Scientist: The site on glycine cleavage system H protein mixes aspartates with valines and a phenylalanine, spread over strands, loops and a little helix. How does a binder cover those nonpolar side chains when the charged ones beside them are costly to take out of water?

The target sequence is: MIPEDLKYTREHEWLRMEDDLAVVGITDYAQRELGDVVFVDLPAVGSTVQQGEIFGSIDSVKTASDLYSPISGEVVEINSALADDPALVNTDPYGKGWMIKVRPRDESELDNLLTPQEYREYVREE

The starting minibinder, 65 residues long, is: SFTRAEQLRRLRRIEEQYLKRVKKAYGGDVDNYELIDPEAFEGDFNRANYEILLEIKEAIDELEQ

Predicted starting complex, target first:
């Protein structure tokens, strides 16, 4: 499932613009590859993230992976529900499984991200 | 990718976290938590935490063989 209203990274993060904030999570493809998510390590509210740099990490029973920010800016919110219920990343990756909200420093960075069609082609080739 | 030692360290840390959740939900002795009847847990959330704990333990045991 690849929603048409999102932008994507090659590291399988998604970005949805909601007003002036970028909401970030991982794709359905990524959560399927990870398996059961058991821990998510997210940055502090007020911290700065950079496009293409690590903002956190995610653990499954099988493995762990770094999370890469799709956009530069200030983290204004984190999904505190994931501390108690990290399985939301598996069950609702595009909704309740969201991870951080970023106030973008430069919205032109959206032009560096994959469109849904580009991401669909990338995942098919992977 | 993790070395065997790094993977064990990671899984034991996660095991400790889930054991605390299971201990709180179960209210009893969890030293031999693999023997607890899953039906002893009230609600889907607590039962899911127990099942994850079993999965972690299995992964640890597999690495220690």
């Amino acid at each position: 499932m690849i929603p048409e209203d999102l932008k994507y990274t090659r590291e399988h993060e998604w970005l949805r613009m909601e007003d002036d904030l970028a909401v970030v999570g991982i794709t359905d493809y990524a959560q399927r590859e990870l398996g059961d998510v058991v821990f998510v390590d997210l940055p502090a509210v007020g911290s700065t993230v950079q496009q293409g740099e690590i903002f956190g990490s995610i653990d499954s029973v099988k493995t762990a992976s770094d999370l890469y920010s799709p956009i530069s800016g200030e983290v204004v919110e984190i999904n505190s529900a994931l501390a108690d219920d990290p399985a939301l990343v598996n069950t609702d990756p595009y909704g309740k499984g969201w991870m951080i909200k970023v106030r973008p420093r430069d919205e032109s960075e959206l032009d560096n991200l994959l469109t849904p069609q580009e991401y669909r082609e990338y995942v098919r080739e992977e | 990718s993790f070395t065997r030692a790094e993977q064990l360290r990671r899984l034991r840390r996660i095991e400790e976290q889930y054991l605390k959740r299971v201990k709180k939900a179960y209210g009893g002795d969890v030293d031999n938590y693999e023997l607890i009847d899953p039906e002893a847990f009230e609600g889907d959330f607590n039962r899911a935490n127990y099942e994850i704990l079993l999965e972690i333990k299995e992964a640890i045991d597999e690495l220690e063989q």

Colleague: The structures and binding outcomes here are all computed, and none is measured. The starting design has no reliably predicted position on the target. Each round applies one or more replacements to the incumbent, meaning the best design so far, and is compared with it.

Scientist: What does F45K do in the binder's second helix?

Colleague: Predicted binding is stronger, and this variant becomes the incumbent. The binder now has a defined placement, with its Lys45 hydrogen bonding to the backbone of target Asp84 and lying against target Asp85 in a salt bridge. There are no dependable Phe45 contacts to compare, but an amine plausibly suits this acidic patch better than an aromatic ring.

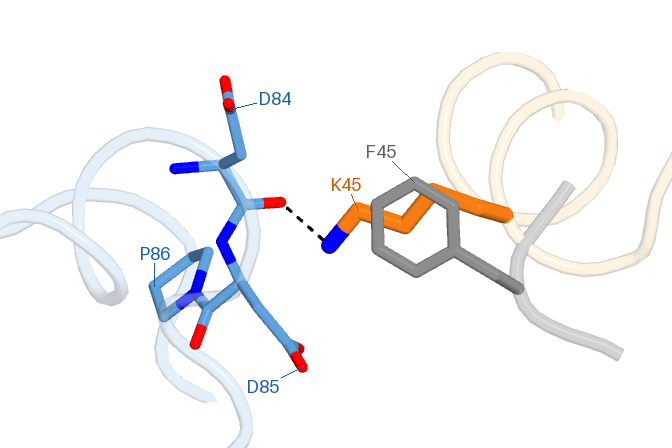
F45K beside target Asp84, Asp85 and Pro86, with the old side chain gray, the new one orange and target residues blue. Only one of the repeated predictions is pictured each time, with dashes for its possible hydrogen bonds; only those that persist from model to model count as bonds in the text.

Scientist: And I14Y, in the first helix?

Colleague: It strengthens predicted binding and is carried forward. Binder Ile14 rests on target Val38 and Asp59. Tyrosine keeps those contacts, reaches target Phe39 and hydrogen bonds to Asp59, so the larger ring seems to cover these strands better.

The interface also shifts elsewhere. Binder Gln7 gains a hydrogen bond to the target's Val61 backbone, binder Ile52 meets target Asp36, and binder Lys45 trades its backbone bond to Asp84 for a salt bridge. Binder Arg10 stops packing against Asp59, and binder Tyr18 loses a hydrogen bond to the Val38 backbone.

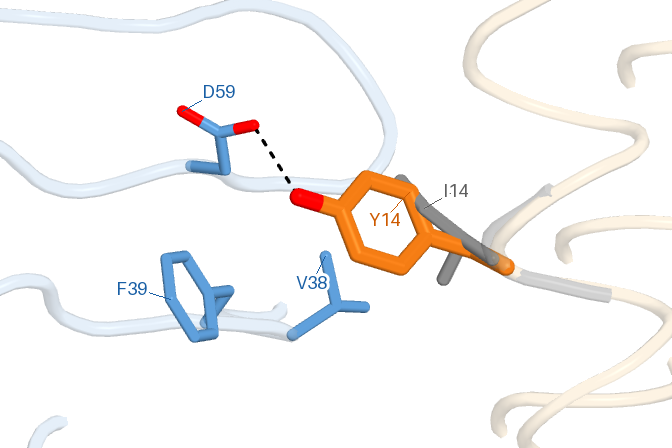
I14Y with target Val38, Phe39 and Asp59, the old binder superimposed on the new pose.

Scientist: How does E51R fare in the second helix?

Colleague: The prediction is for stronger binding, so the arginine stays. Binder Glu51 has no consistent partner on the target, whereas Arg51 forms a salt bridge with target Asp36. Reversing the charge probably lets this position benefit from the acidic loop.

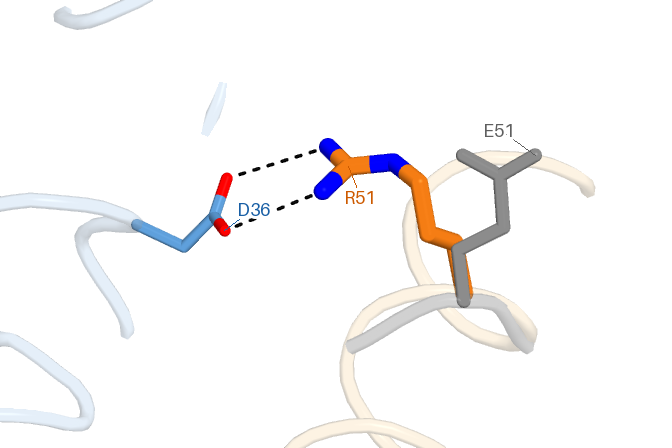
E51R and target Asp36.

Scientist: What about R51V/E55Y, both in that helix?

Colleague: Predicted binding is far weaker, and the binder can no longer be placed with confidence. Valine cannot make the salt bridge from binder Arg51 to target Asp36. Tyrosine, meanwhile, adds bulk where binder Glu55 fits against target Asp36 and Val61. Either could hurt, and this round does not separate them.

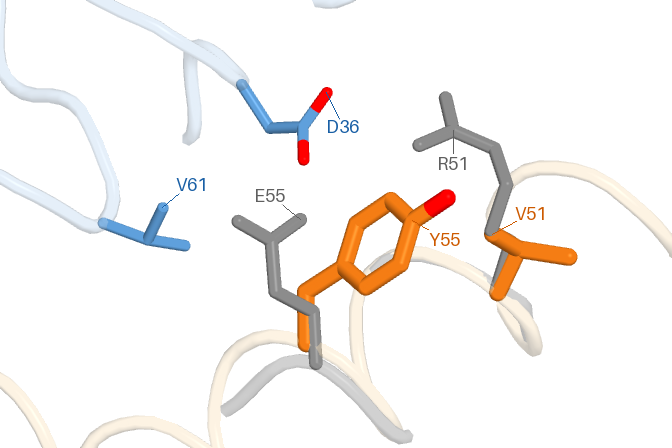
R51V/E55Y near target Asp36 and Val61.

Scientist: What happens with K24E in the first helix?

Colleague: Predicted binding is essentially unchanged, and the incumbent keeps Lys24. Neither side chain makes lasting contact with the target, which may be why the charge matters so little here.

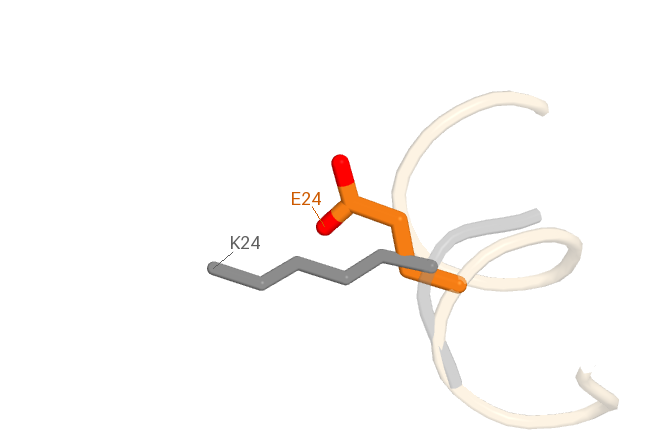
K24E, with no target residue near enough to draw.

Scientist: And the same kind of replacement earlier in that helix, R10E?

Colleague: That greatly weakens predicted binding. Binder Arg10 forms a salt bridge with target Asp59 and hydrogen bonds to the backbone of target Ser60 and Val61. With glutamate, no dependable complex emerges. Its carboxylate cannot donate those hydrogen bonds and would presumably repel Asp59.

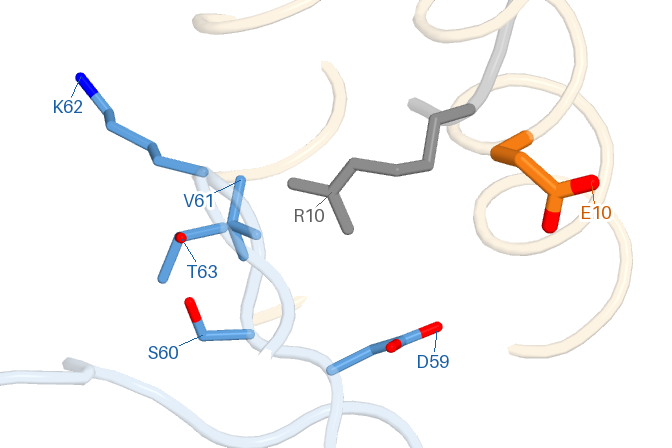
R10E beside the target stretch from Asp59 to Thr63.

Scientist: What comes of R10E/E55D, one replacement in each helix?

Colleague: Binding is again predicted to be far weaker, with the placement uncertain. Besides removing the arginine that holds target Asp59, this shortens binder Glu55, which lies against target Asp36 and Val61. R10E alone causes a large loss, so we cannot tell what the shorter acid contributes.

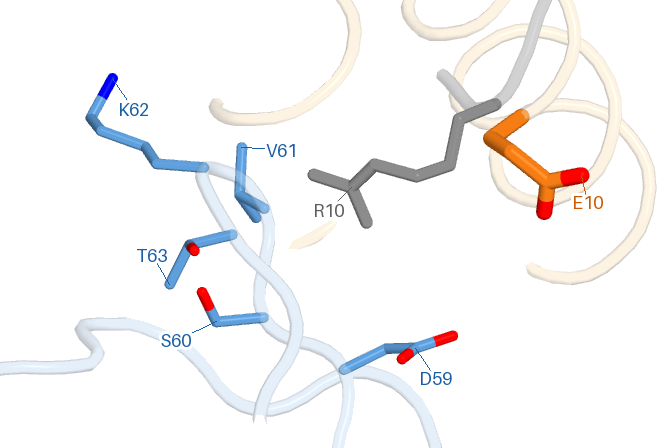
R10E from the paired replacement, with target Asp59 through Thr63.

Scientist: How about Y14F/R21W, both in the first helix?

Colleague: The pair gives stronger predicted binding and becomes the incumbent. Binder Phe14 still covers target Val38, Phe39 and Asp59, though it lacks the hydroxyl that bonds to Asp59. At binder position 21, arginine's hydrogen bond to the target's Ala83 backbone gives way to tryptophan lying against target Asp84 and Pro86.

Binder Lys45 also regains its bond to the Asp84 backbone, while binder Gln7 loses its bond to target Val61. An indole against a proline ring is often favorable, but neither replacement appears alone, so the credit belongs to the pair.

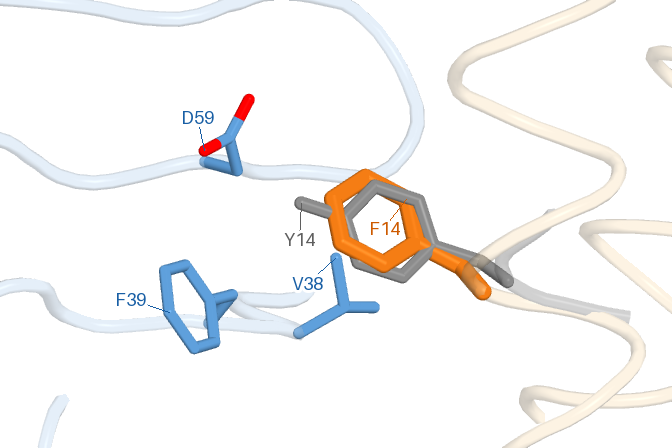
Y14F with target Val38, Phe39 and Asp59.

Scientist: What does I52R do in the second helix?

Colleague: It makes predicted binding much weaker. Binder Ile52 sits against target Asp36, and the arginine variant has no trustworthy bound arrangement. A neighboring acid does not guarantee room for a positive charge, and this spot may need a compact, nonpolar side chain.

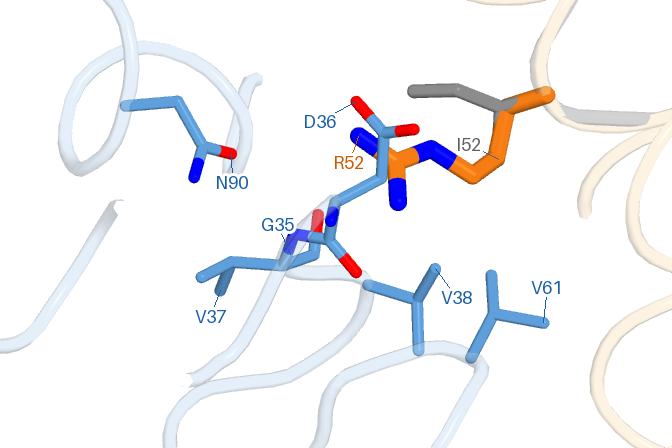
I52R overlaid on the earlier design's pose, with target residues including Asp36, Val38 and Val61.

Scientist: And Q7L, near the start of the first helix?

Colleague: Far weaker binding is predicted. In the incumbent, binder Gln7 hydrogen bonds to the backbone of target Lys62. Leucine's side chain cannot do that, which may explain why the variant finds no convincing position on the target.

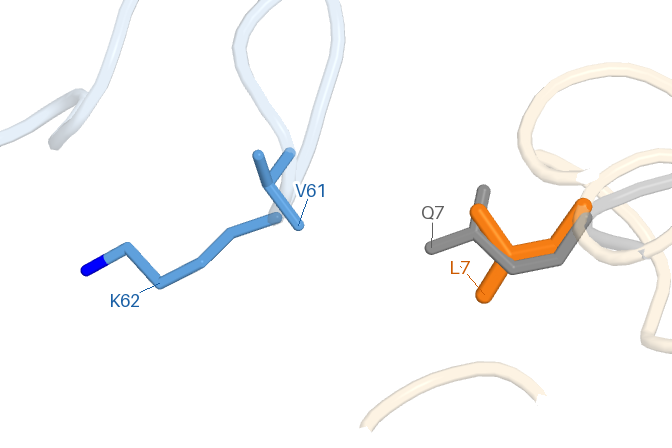
Q7L overlaid on the earlier design's pose, beside target Val61 and Lys62.

Scientist: Where does I56R, in the second helix, leave things?

Colleague: With much weaker predicted binding. Binder Ile56 makes a hydrophobic contact with target Val61, and with arginine the complex becomes uncertain. A long, charged side chain is probably a poor partner for that valine.

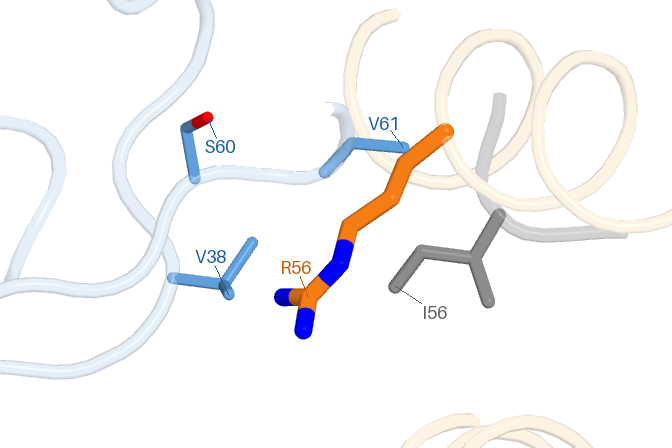
I56R overlaid on the earlier design's pose, with target Val38, Ser60 and Val61.

Scientist: Back in the first helix, what about Q7V?

Colleague: Predicted binding weakens sharply, and the placement is again unresolved. Valine is smaller than leucine but equally unable to replace glutamine's hydrogen bond to the target's Lys62 backbone. Together, these variants suggest that the amide is what matters.

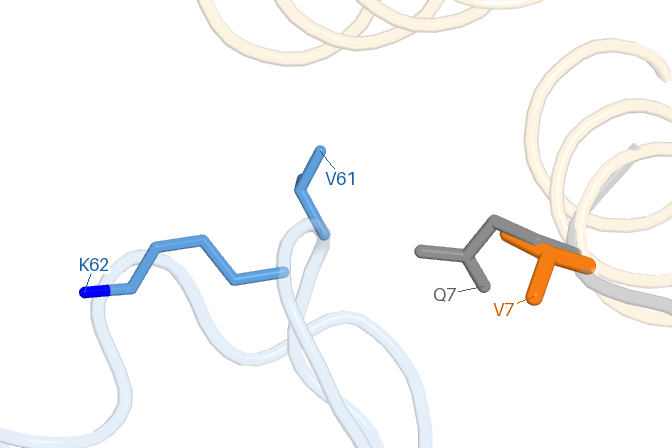
Q7V overlaid on the earlier design's pose, near target Val61 and Lys62.

Scientist: How does R10T compare with the incumbent?

Colleague: Its predicted binding is far weaker. In this incumbent, binder Arg10 lies against target Thr63 as well as engaging Asp59 and the Ser60 and Val61 backbone. The threonine variant has no reliable pose. Threonine can hydrogen bond, but it is uncharged and probably too short to span these partners.

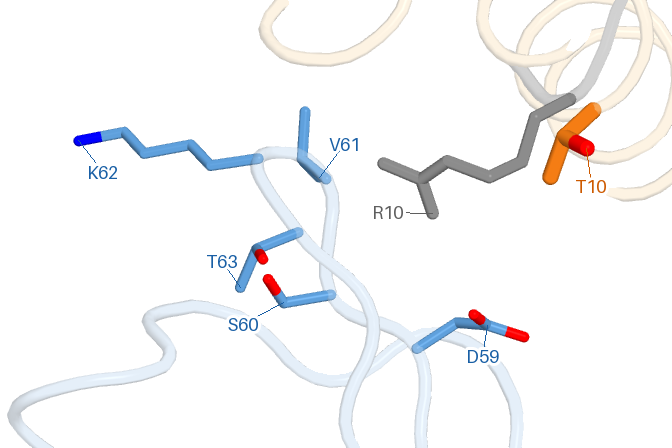
R10T with target Asp59 through Thr63.

Scientist: And R10K?

Colleague: Here too, binding is predicted to be much weaker. Binder Lys10 keeps the salt bridge with target Asp59 but lacks arginine's backbone hydrogen bonds and its contact with target Thr63. Binder Phe2 also leaves target Ala64, and binder Gln7 loses its bond to target Lys62. Positive charge alone seems insufficient, perhaps because arginine's flat guanidinium group can reach several acceptors at once.

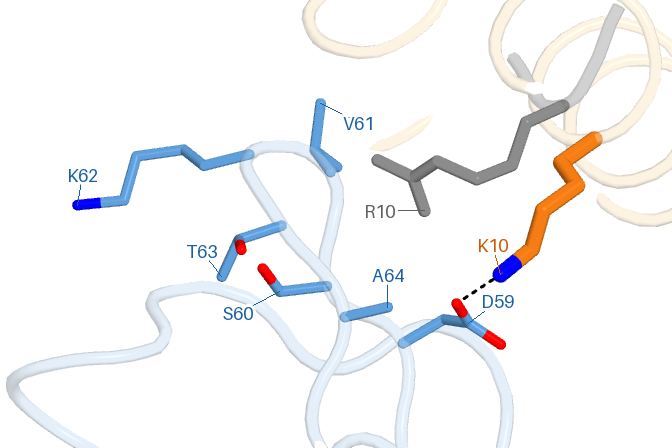
R10K with target Asp59 through Ala64.

Scientist: What is the effect of E55M in the second helix?

Colleague: A large weakening of predicted binding. Binder Glu55 touches target Asp36 and Val61, despite sharing the aspartate's negative charge. Methionine removes that apparent repulsion and still touches Asp36, but loses Val61. That loss may contribute, though the contacts do not fully explain so large a drop.

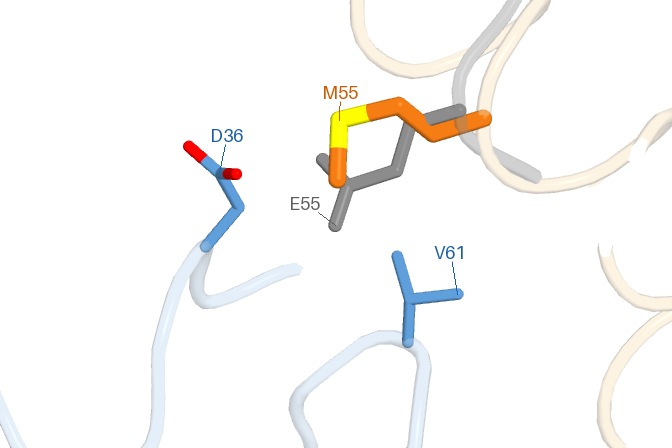
E55M beside target Asp36 and Val61.

Scientist: What does R10V give in the first helix?

Colleague: Much weaker predicted binding, with no clear placement. Valine offers neither a charge for target Asp59 nor side-chain donors for the backbone of target Ser60 and Val61. That fits the idea that binder position 10 needs both.

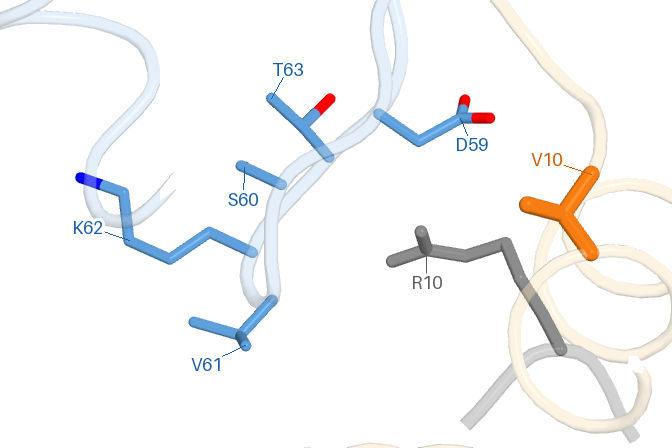
R10V next to target Asp59 through Thr63.

Scientist: And Y18W, farther along that helix?

Colleague: Predicted binding comes out far weaker. Binder Tyr18 rests against target Val38, and tryptophan keeps that contact while adding target Pro86, so the contacts alone do not explain the result. The larger ring might crowd a region where binder Trp21 already meets Pro86, but that is conjecture.

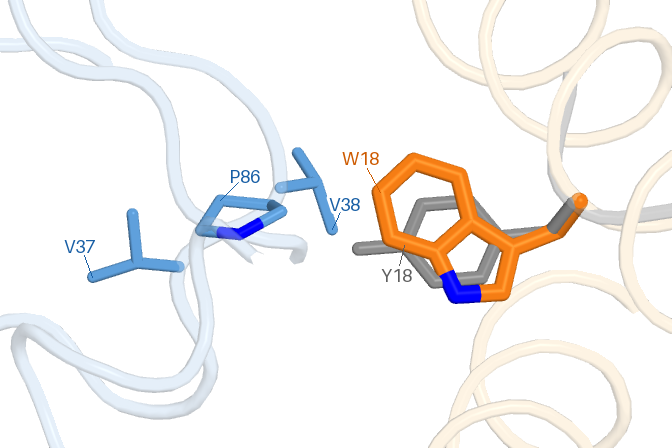
Y18W with target Val37, Val38 and Pro86.

Scientist: What about R10E/R51F, across both helices?

Colleague: The pair is predicted to bind far more weakly. Neither new side chain holds a contact with the target, so the salt bridges to target Asp59 and Asp36 are gone. Binder Phe2 and Gln7 also lose their contacts with target Ala64 and Lys62, respectively. Since R10E is so damaging alone, the share due to R51F is unknown.

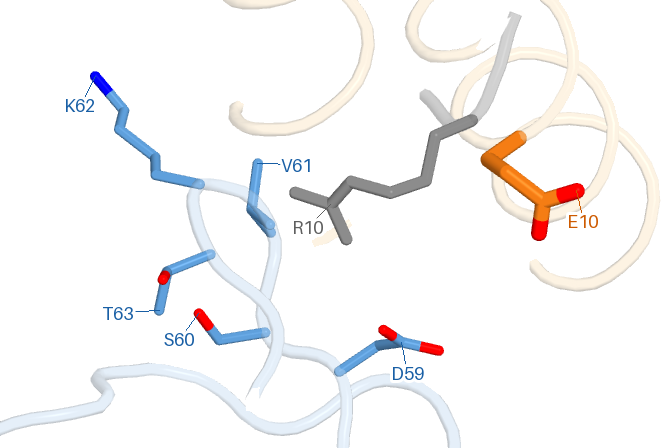
R10E from the R10E/R51F pair, with target Asp59 through Thr63.

Scientist: Which design is best overall?

Colleague: The incumbent established by Y14F/R21W. Relative to the start it carries I14F/R21W/F45K/E51R, its predicted binding is far stronger, and its interface is modelled with confidence.

Its sequence is: SFTRAEQLRRLRRFEEQYLKWVKKAYGGDVDNYELIDPEAFEGDKNRANYRILLEIKEAIDELEQ

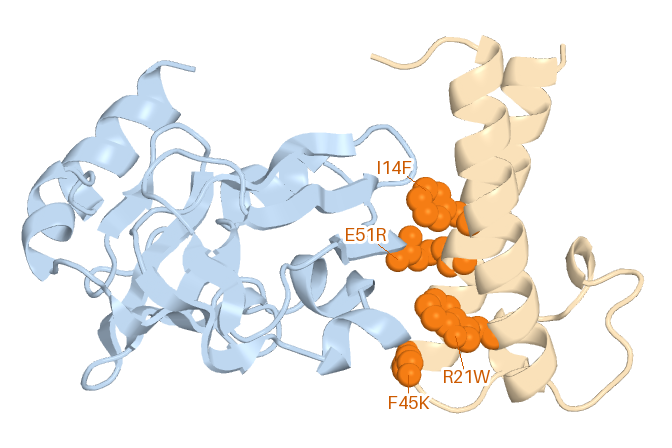
The whole final complex, with the target pale blue, the binder pale orange and the side chains that differ from the start as orange spheres.

Scientist: So what does this target want from a binder?

Colleague: The predictions favor precise polar contacts along the target stretch from Asp59 to Thr63. Binder Arg10 pairs with Asp59 and bonds to the adjoining backbone, and even lysine does not substitute. Binder Gln7 adds an amide for the Lys62 backbone. Positive side chains are also favored where binder Lys45 meets target Asp84 and Asp85, and where binder Arg51 meets target Asp36.

For the nonpolar surface, they favor an aromatic ring at binder position 14 over target Val38 and Phe39, with binder Tyr18 also on Val38. Binder Trp21, favored together with Phe14, covers target Pro86. The binder's Leu11 and Ile56 meet target Val61, and its Phe2 meets target Ala64, although Leu11 and Phe2 are never varied.

On the binder, the predictions argue against replacing Arg10, putting leucine or valine at position 7, putting arginine in place of Ile52 or Ile56, and enlarging Tyr18 to tryptophan. They also favor keeping Glu55 despite its acidic neighbor. Even on this acidic site, added positive charge appears to help only where it reaches an aspartate without displacing useful packing.